# A nanobody against the RCK domain of APJL_0985

An arginine sits on a strand at the heart of this site, offering charge and hydrogen bonds amid leucines, isoleucines and valines. It belongs to the target, the RCK C-terminal domain of the putative transport protein APJL_0985 from Actinobacillus pleuropneumoniae serotype 3. All structures and binding effects here were computed from modelled interfaces, and none was measured.

Target: QEFDNNQNQQKEGLDTLNVRLTNPNLGGLKLKEIPDFESHTVIYSRLKRNDQLIVPNVDTVLNVGDVLHLVGEKATLHKMQLILGE

Starting nanobody: QVQLQESGGGLVQAGGSLRLSCAVSGSSVSNNDMDWYRQAPGKQRELVASLDIVGSADYADSVKGRFTITRDNAKNTVYLQMNSLKPEDTAVYYCHAIQYPGLGSNEYTDYWGQGTQVTVSS

Here is the predicted structure of the unmutated complex.
């Protein structure tokens, strides 16, 4: 309540979202090639592919069907969900 | 300077349990993505458990339901509880930490421990 102003510190207000990559226009692209990637608004912390867990980097090539674990502010995560698919 | 030190490895019979510890200095465990990897002889290193900065855990399918990653912020330590161990879990286990410079950056700095041997006998 009265502490709501502290929610904007770097870790406060962070949320997570798992998004399955269903946008076919993004298959075969590197992580850094996703639209709005350079905004620096989310972290792609993990990728799950074929039952394997991977820590992606900016050069990781994406496949349709990958599950991406995102960390960021709620509004930004919803924006990324629209880009990536469900 | 960030340093990671694993402990708790050893020899255990199949079906047994071990808890690995990773003591972290030079950074708070809560500010890092924390991972456990393992590498068996002749195999590539594989990621088995991850814990992100907001506390969400993920596991490789081969260990899901048997291994649990946790952290203790007061002790600045990450744990891997390994239950129902199988000979196939025999490997050197490595603690791994990832620091991101900020939100929206997937350029990161990472740090590795020296590893601790886990041997599961049949």
């Amino acid at each position: 309540q009265e502490f709501d102003n502290n929610q904007n510190q770097q870790k406060e207000g962070l949320d997570t979202l798992n998004v399955r990559l269903t946008n076919p226009n993004l298959g075969g692209l590197k992580l850094k090639e996703i639209p709005d990637f350079e905004s620096h608004t989310v972290i792609y912390s993990r990728l799950k592919r074929n039952d394997q867990l991977i820590v992606p980097n900016v050069d990781t090539v994406l496949n349709v069907g990958d599950v991406l674990h995102l960390v960021g502010e709620k509004a930004t995560l919803h924006k990324m969900q629209l880009i990536l698919g469900e | 300077q960030v340093q990671l030190q694993e402990s708790g490895g050893g020899l255990v019979q199949a079906g047994g349990s071990l808890r690995l510890s990773c003591a972290v200095s030079g950074s708070s465990v809560s500010n890092n993505d924390m991972d456990w990897y393992r590498q068996a002889p002749g195999k590539q290193r594989e990621l088995v458990a991850s814990l992100d900065i907001v506390g969400s855990a993920d596991y490789a399918d081969s260990v899901k339901g048997r291994f649990t990653i946790t952290r203790d912020n007061a002790k600045n330590t990450v744990y891997l509880q390994m239950n129902s161990l199988k000979p196939e879990d025999t490997a050197v286990y490595y603690c791994h930490a990832i620091q991101y410079p900020g939100l929206g950056s997937n350029e990161y700095t990472d740090y590795w421990g020296q590893g601790t041997q886990v041997t599961v006998s049949s």

Numbering runs sequentially along each chain. Each candidate changed only the nanobody and was compared with the parent, the best design so far.

## CDR2 and the target's Arg46

The first candidate changed aspartate 52 to glutamine. This CDR2 aspartate had hydrogen-bonded to the target's His69 and rested against Val71. For this variant, predicted binding weakened. Glutamine lay against the target's Arg46 and His69 without that bond, suggesting that a short acid suited this spot better.

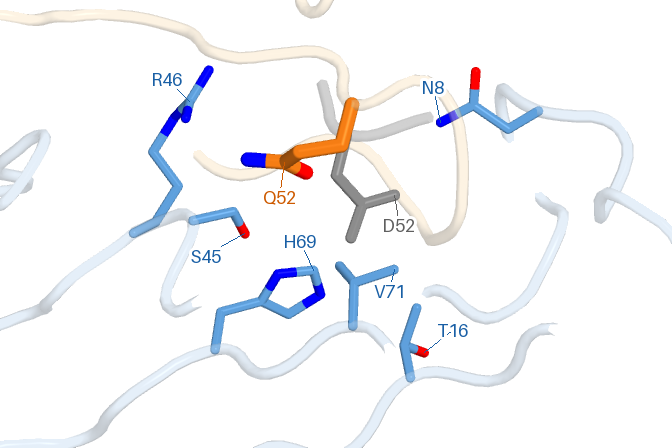
Aspartate 52 to glutamine near the target's Arg46, His69 and Val71, with the old side chain gray, the new one orange and target residues blue. Here and below, any dashes link polar atoms that lie close in one sampled model; only those that persist from model to model count as bonds in the text.

Next came serine 50 to arginine, leucine 51 to phenylalanine and glycine 104 to aspartate. Ser50 had hydrogen-bonded to the target's Arg46, Leu51 had grazed it, and Gly104 in CDR3 had paired backbones with the target's Val42. The model expected greatly diminished binding and could not place the nanobody reliably. Arginine facing arginine may have been repulsive, though any of the changes could have contributed.

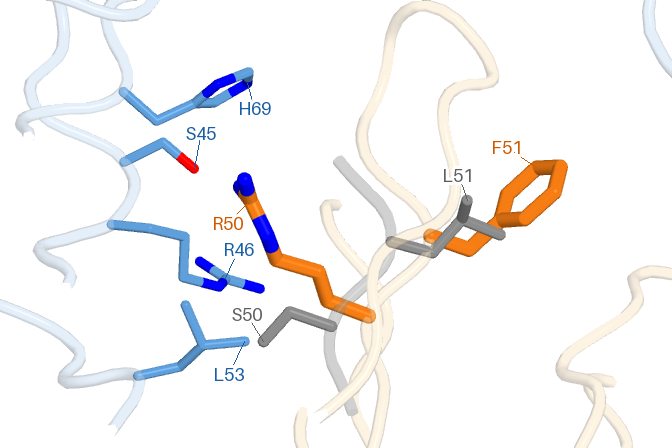
Serine 50 to arginine and leucine 51 to phenylalanine near the target's Arg46.

Serine 50 to asparagine altered the same partner of the target's Arg46, this time alone. The predicted effect was roughly neutral, and the parent stayed. Asparagine kept the hydrogen bond and close contact, so either small polar residue seemed adequate.

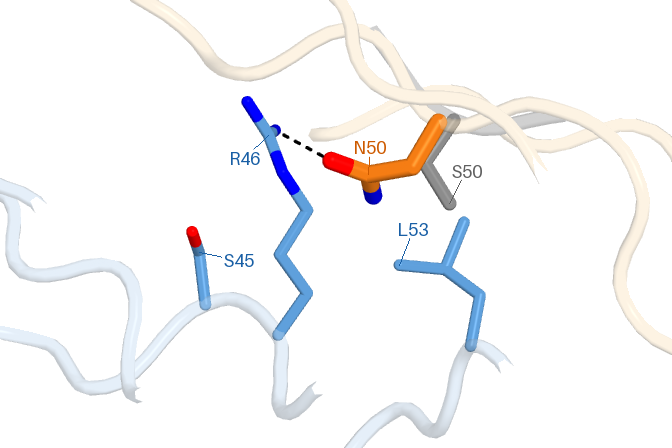
Serine 50 to asparagine beside the target's Ser45, Arg46 and Leu53.

Another candidate combined aspartate 52 to arginine, tyrosine 59 to serine and serine 105 to threonine. Asp52 had bonded to the target's His69, Tyr59's backbone had bonded to Lys48, and Ser105 had brushed Val42 and Ile43. Predicted binding shrank sharply, and no dependable pose emerged. Reversing a charge near the target's Arg46 was a plausible cause, but was not tested alone.

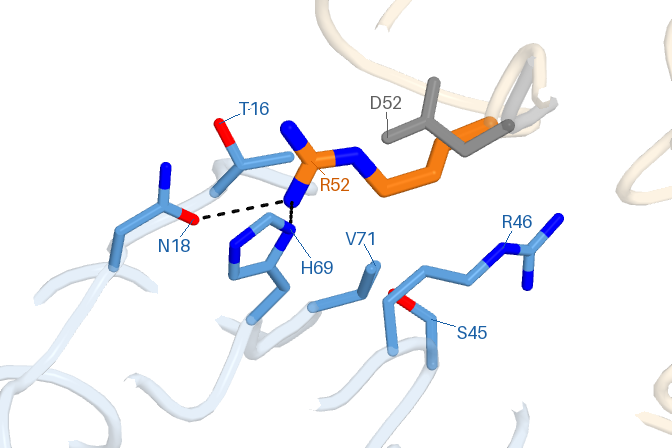
Aspartate 52 to arginine near the target's Arg46, His69 and Val71.

## CDR3 and the target's strand edge

Aspartate 35 to leucine came with isoleucine 98 to tryptophan and glycine 104 to threonine. Asp35 had skimmed the target's Val55, Ile98 had leaned on it, and Gly104 had bonded to Val42. Expected binding was much poorer, with the complex left uncertain. Added bulk may have crowded the interface, but there were no contacts to confirm it.

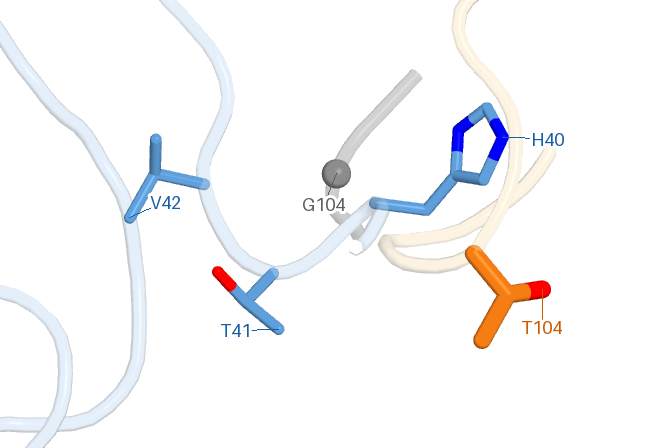
Glycine 104 to threonine near the target's Thr41 and Val42, with the variant laid onto the parent's pose.

Serine 56 to asparagine, tyrosine 59 to leucine and asparagine 106 to aspartate followed. Ser56 had grazed the target's Thr16 and His69, Tyr59 had bonded to Lys48, and Asn106 had touched Leu31 and Tyr44, hydrogen-bonding to the latter's backbone. The prediction was unfavorable. Asn56 gained a bond to the target's Thr16 and Leu59 kept the backbone bond, but Asp106 traded its predecessor's contacts for Phe37. A charge in those oily surroundings may have been costly.

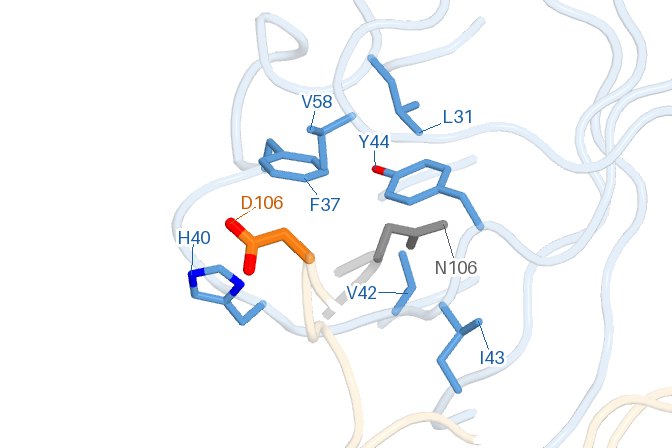
Asparagine 106 to aspartate among the target's Leu31, Phe37 and Tyr44.

The next set was serine 30 to threonine, tyrosine 59 to valine and asparagine 106 to phenylalanine. The old residues had hydrogen-bonded to the target's Lys11, Lys48 and Tyr44, respectively. Modelled binding weakened. Phe106 lay against the target's Tyr44 and Val58, but none of the replacements kept those bonds, which may explain the decline.

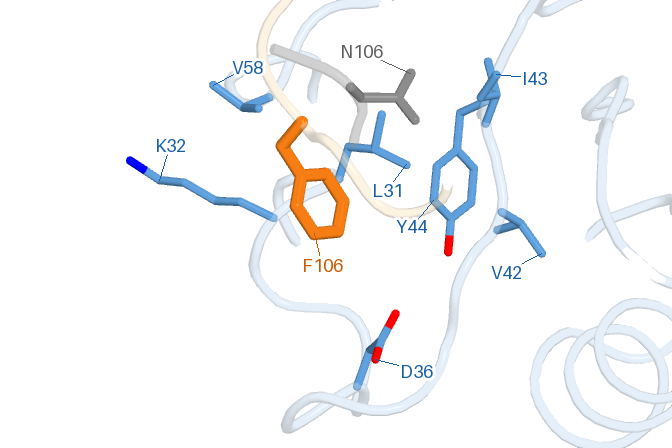
Asparagine 106 to phenylalanine near the target's Tyr44 and Val58.

Serine 56 to tryptophan was joined by glycine 104 to serine and asparagine 106 to alanine. Ser56 had lightly touched the target's Thr16 and His69, while Gly104 and Asn106 had bonded to the backbone at Val42 and Tyr44. The model expected improved binding, and this became the parent. Trp56 settled against the target's His69, Ser104 against Thr41 and Ala106 against Phe37. The nanobody's Ser105 took over the backbone pairing with Val42, and its Asp58 gained a salt bridge to the target's Lys48 as its Asp61 lost one. A reseated CDR3 and a broader CDR2 surface may both have helped, though no change was isolated.

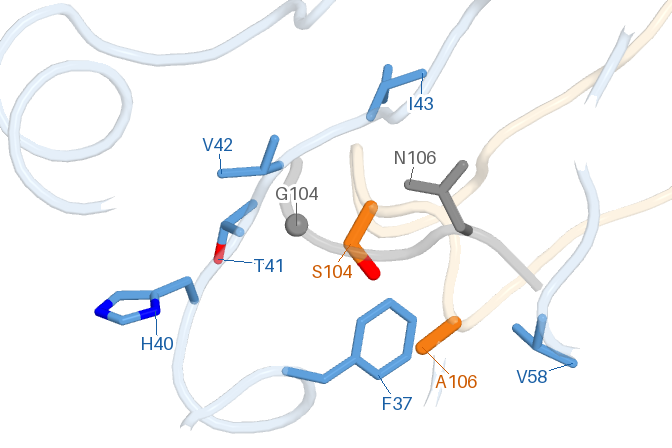
Asparagine 106 to alanine and glycine 104 to serine near the target's Phe37, Thr41 and Val42, with the old binder laid onto the new pose.

## Around the target's Ser45 and Arg46

Aspartate 33 to glutamate lengthened a CDR1 residue that, in the new parent, hydrogen-bonded to the target's Ser45 and formed a salt bridge with Arg46. The computed effect was favorable, and the change was carried forward. Glutamate kept the Ser45 bond but gave up the bridge, which the nanobody's Asp52 now made, while its Ser50 gained a backbone bond to Arg46. The benefit probably came from this reorganization.

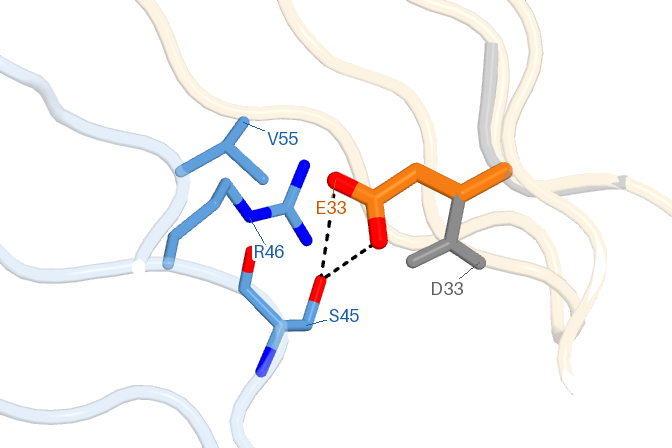
Aspartate 33 to glutamate beside the target's Ser45 and Arg46, with the old binder laid onto the new pose.

Then came aspartate 52 to glutamate, valine 54 to proline and serine 105 to histidine. Asp52 had engaged the target's Arg46, His69 and Val71, Val54 had touched Leu14, and Ser105 had bonded to the backbone of Val42 and Tyr44. Predicted binding fell steeply, leaving no trustworthy pose. Keeping the negative charge did not protect this combination, perhaps because the larger side chains or the proline disturbed the loops.

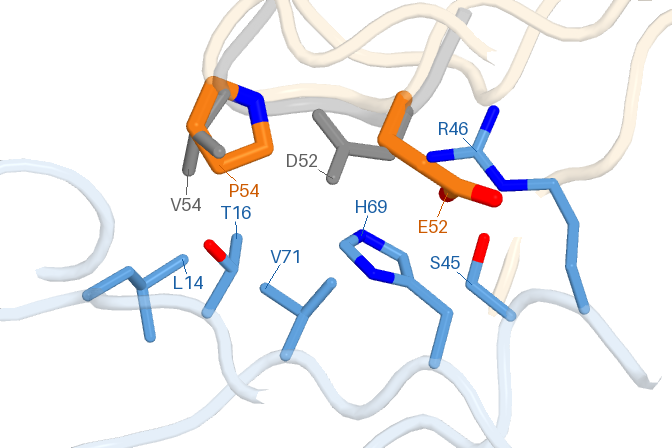
Aspartate 52 to glutamate and valine 54 to proline near the target's Leu14, Arg46 and His69, with the variant laid onto the parent's pose.

Aspartate 52 to glycine accompanied alanine 57 to aspartate and tyrosine 108 to isoleucine. Asp52 had bridged to the target's Arg46, Ala57 had grazed it, and Tyr108 had rested on Asn57. The model expected far weaker binding. Ile108 kept its contact, but Gly52 scarcely reached Arg46 and the new aspartate found no steady partner. Apparently a nearby acid could not replace the lost one.

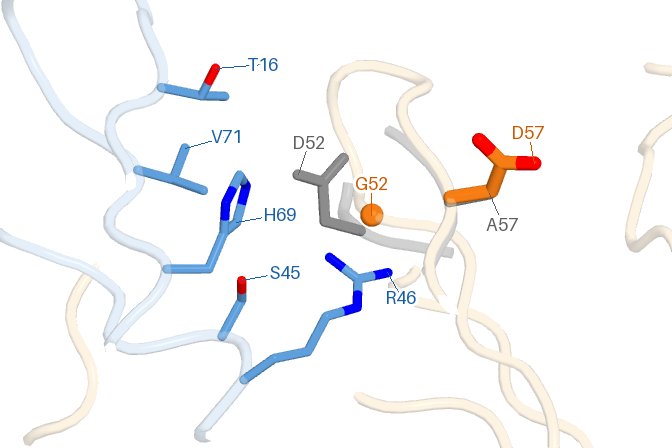
Aspartate 52 to glycine and alanine 57 to aspartate near the target's Arg46 and His69.

Methionine 34 to leucine altered a CDR1 residue with no lasting target contact. It had essentially no predicted effect and was not kept. Leucine also stayed clear of the target, consistent with a conservative swap outside the interface.

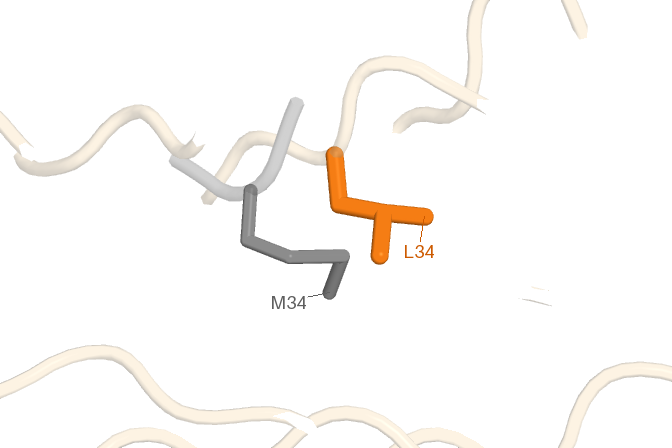
Methionine 34 to leucine, with no target residue close enough to be drawn.

## The nonpolar contacts and the rim

One candidate combined aspartate 52 to isoleucine, isoleucine 53 to alanine and tyrosine 100 to phenylalanine. Asp52 had bonded to the target's Arg46 and His69, Ile53 had covered Leu14 and Val71, and Tyr100 had lain against Ile43. Computed binding dropped sharply, with no reliable placement. Removing both a charge and nonpolar bulk from CDR2 was a likely, though unproven, cause.

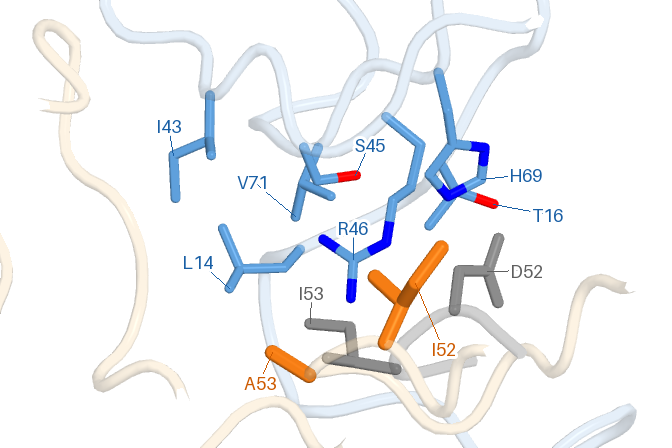
Aspartate 52 to isoleucine and isoleucine 53 to alanine near the target's Leu14, Arg46 and Val71.

Tyrosine 100 to glycine, made alone, removed the ring that had rested on the target's Ile43. Expected binding was severely diminished, and the model could not settle on a pose. The ring probably covered that nonpolar side chain, and glycine may also have loosened CDR3.

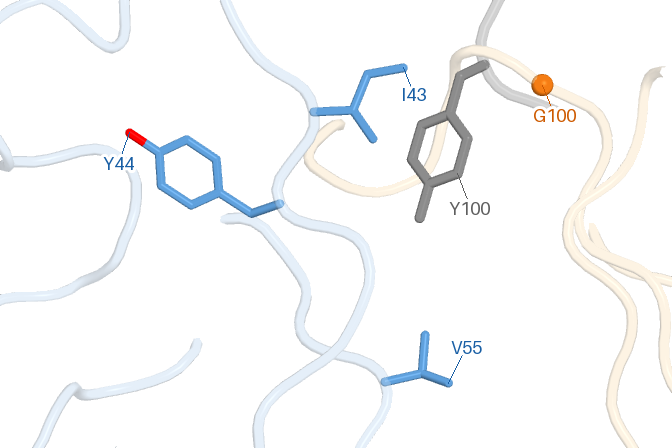
Tyrosine 100 to glycine near the target's Ile43.

Tyrosine 108 to tryptophan enlarged the ring lying on the target's Asn57. The prediction was about even, so the parent remained. Tryptophan made the same contact, suggesting that extra surface added little here.

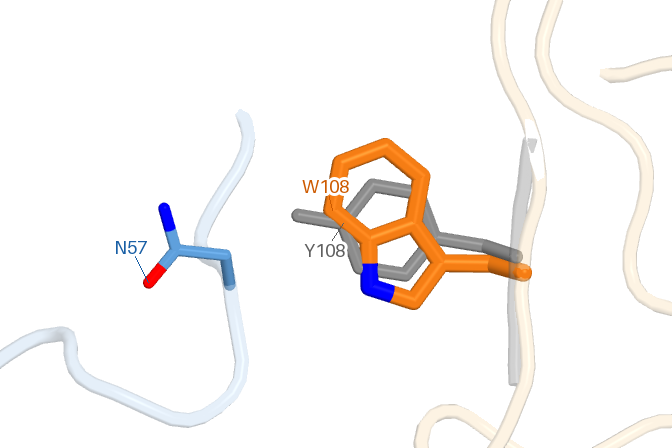
Tyrosine 108 to tryptophan beside the target's Asn57.

Aspartate 52 to glycine was also tried with serine 105 to proline and alanine 106 to valine. Asp52 had bonded to the target's Arg46 and His69, Ser105 had bonded to Val42 and Tyr44, and both Ser105 and Ala106 had touched Phe37. Modelled binding weakened greatly. The Phe37 contacts survived, but those bonds did not. Glycine has no side chain and proline no backbone NH to donate, so both anchors probably suffered.

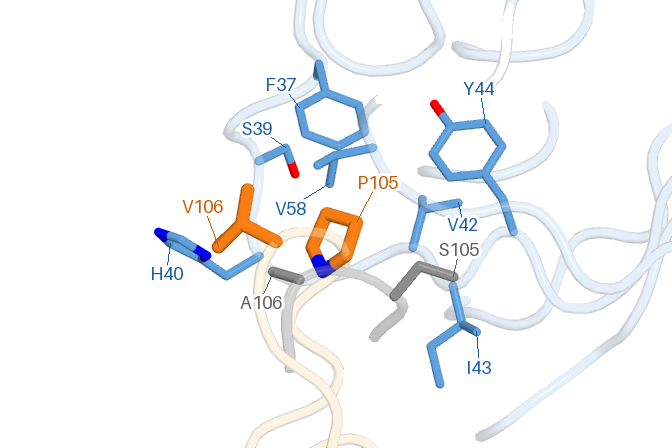
Serine 105 to proline and alanine 106 to valine near the target's Phe37, Val42 and Tyr44.

Serine 30 to glycine trimmed a CDR1 residue whose backbone bonded to the target's Lys11. The model expected little difference, and the change was not adopted. Glycine kept the bond, which evidently needed no side chain.

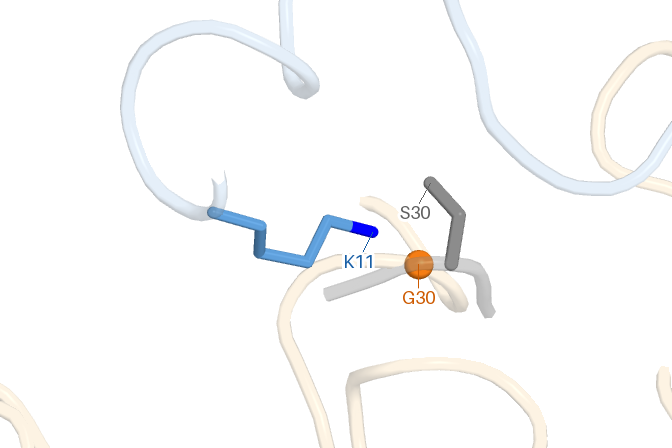
Serine 30 to glycine beside the target's Lys11.

Valine 29 to serine came with glutamate 33 to glutamine and threonine 109 to isoleucine. Only Glu33 had a steady contact, its hydrogen bond to the target's Ser45. The prediction was favorable, and all three were kept. Gln33 nestled against Ser45 and bonded to its backbone, and the nanobody's Asn31 gained a bond to the target's Lys11. Glutamine's ability to donate hydrogen bonds may have helped, but Ser29 and Ile109, though still clear of the target, could have acted indirectly.

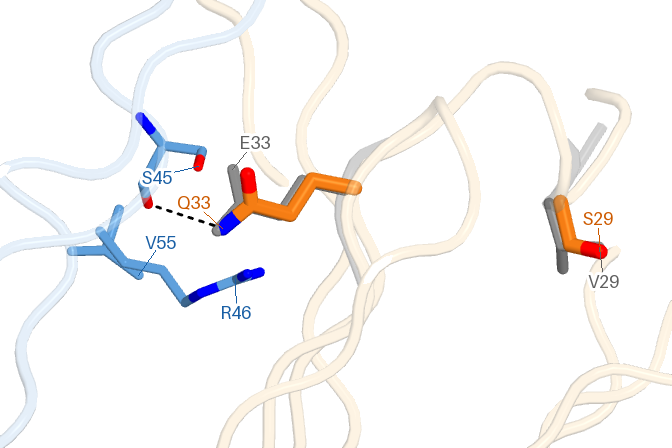
Glutamate 33 to glutamine and valine 29 to serine, with the target's Ser45, Arg46 and Val55.

## The whole interface

That candidate was the best overall, with a confidently modelled interface and far better predicted binding than the start. Its new residues were Ser29, Gln33, Trp56, Ser104, Ala106 and Ile109.

Final nanobody: QVQLQESGGGLVQAGGSLRLSCAVSGSSSSNNQMDWYRQAPGKQRELVASLDIVGWADYADSVKGRFTITRDNAKNTVYLQMNSLKPEDTAVYYCHAIQYPGLSSAEYIDYWGQGTQVTVSS

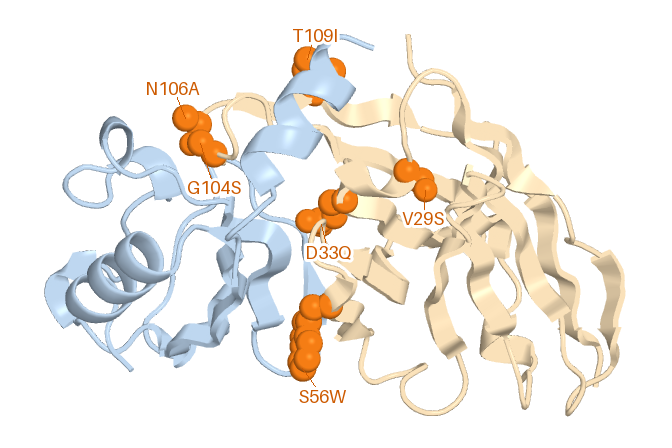
The final complex, with the target pale blue, the binder pale orange and side chains that differ from the start as orange spheres.

Around the target's Arg46, the predictions favored a short acid at nanobody position 52, a small polar residue at 50, and a longer polar one at 33 to reach the target's Ser45. Nonpolar cover came from the nanobody's Tyr100 on the target's Ile43, Ile53 and Val54 on Leu14, and Trp56 on Thr16. In CDR3, the favored arrangement had small residues at 104 to 106, with Ser105 bonding to the target's backbone at Val42 and Tyr44. Positions 30, 34 and 108 tolerated modest single changes.

The predictions argued against stripping the ring from position 100 or replacing Asp52, since every candidate that did either fared worse. More tentatively, because these changes came in combinations, they disfavored positive charge facing the target's Arg46 and proline at nanobody position 105.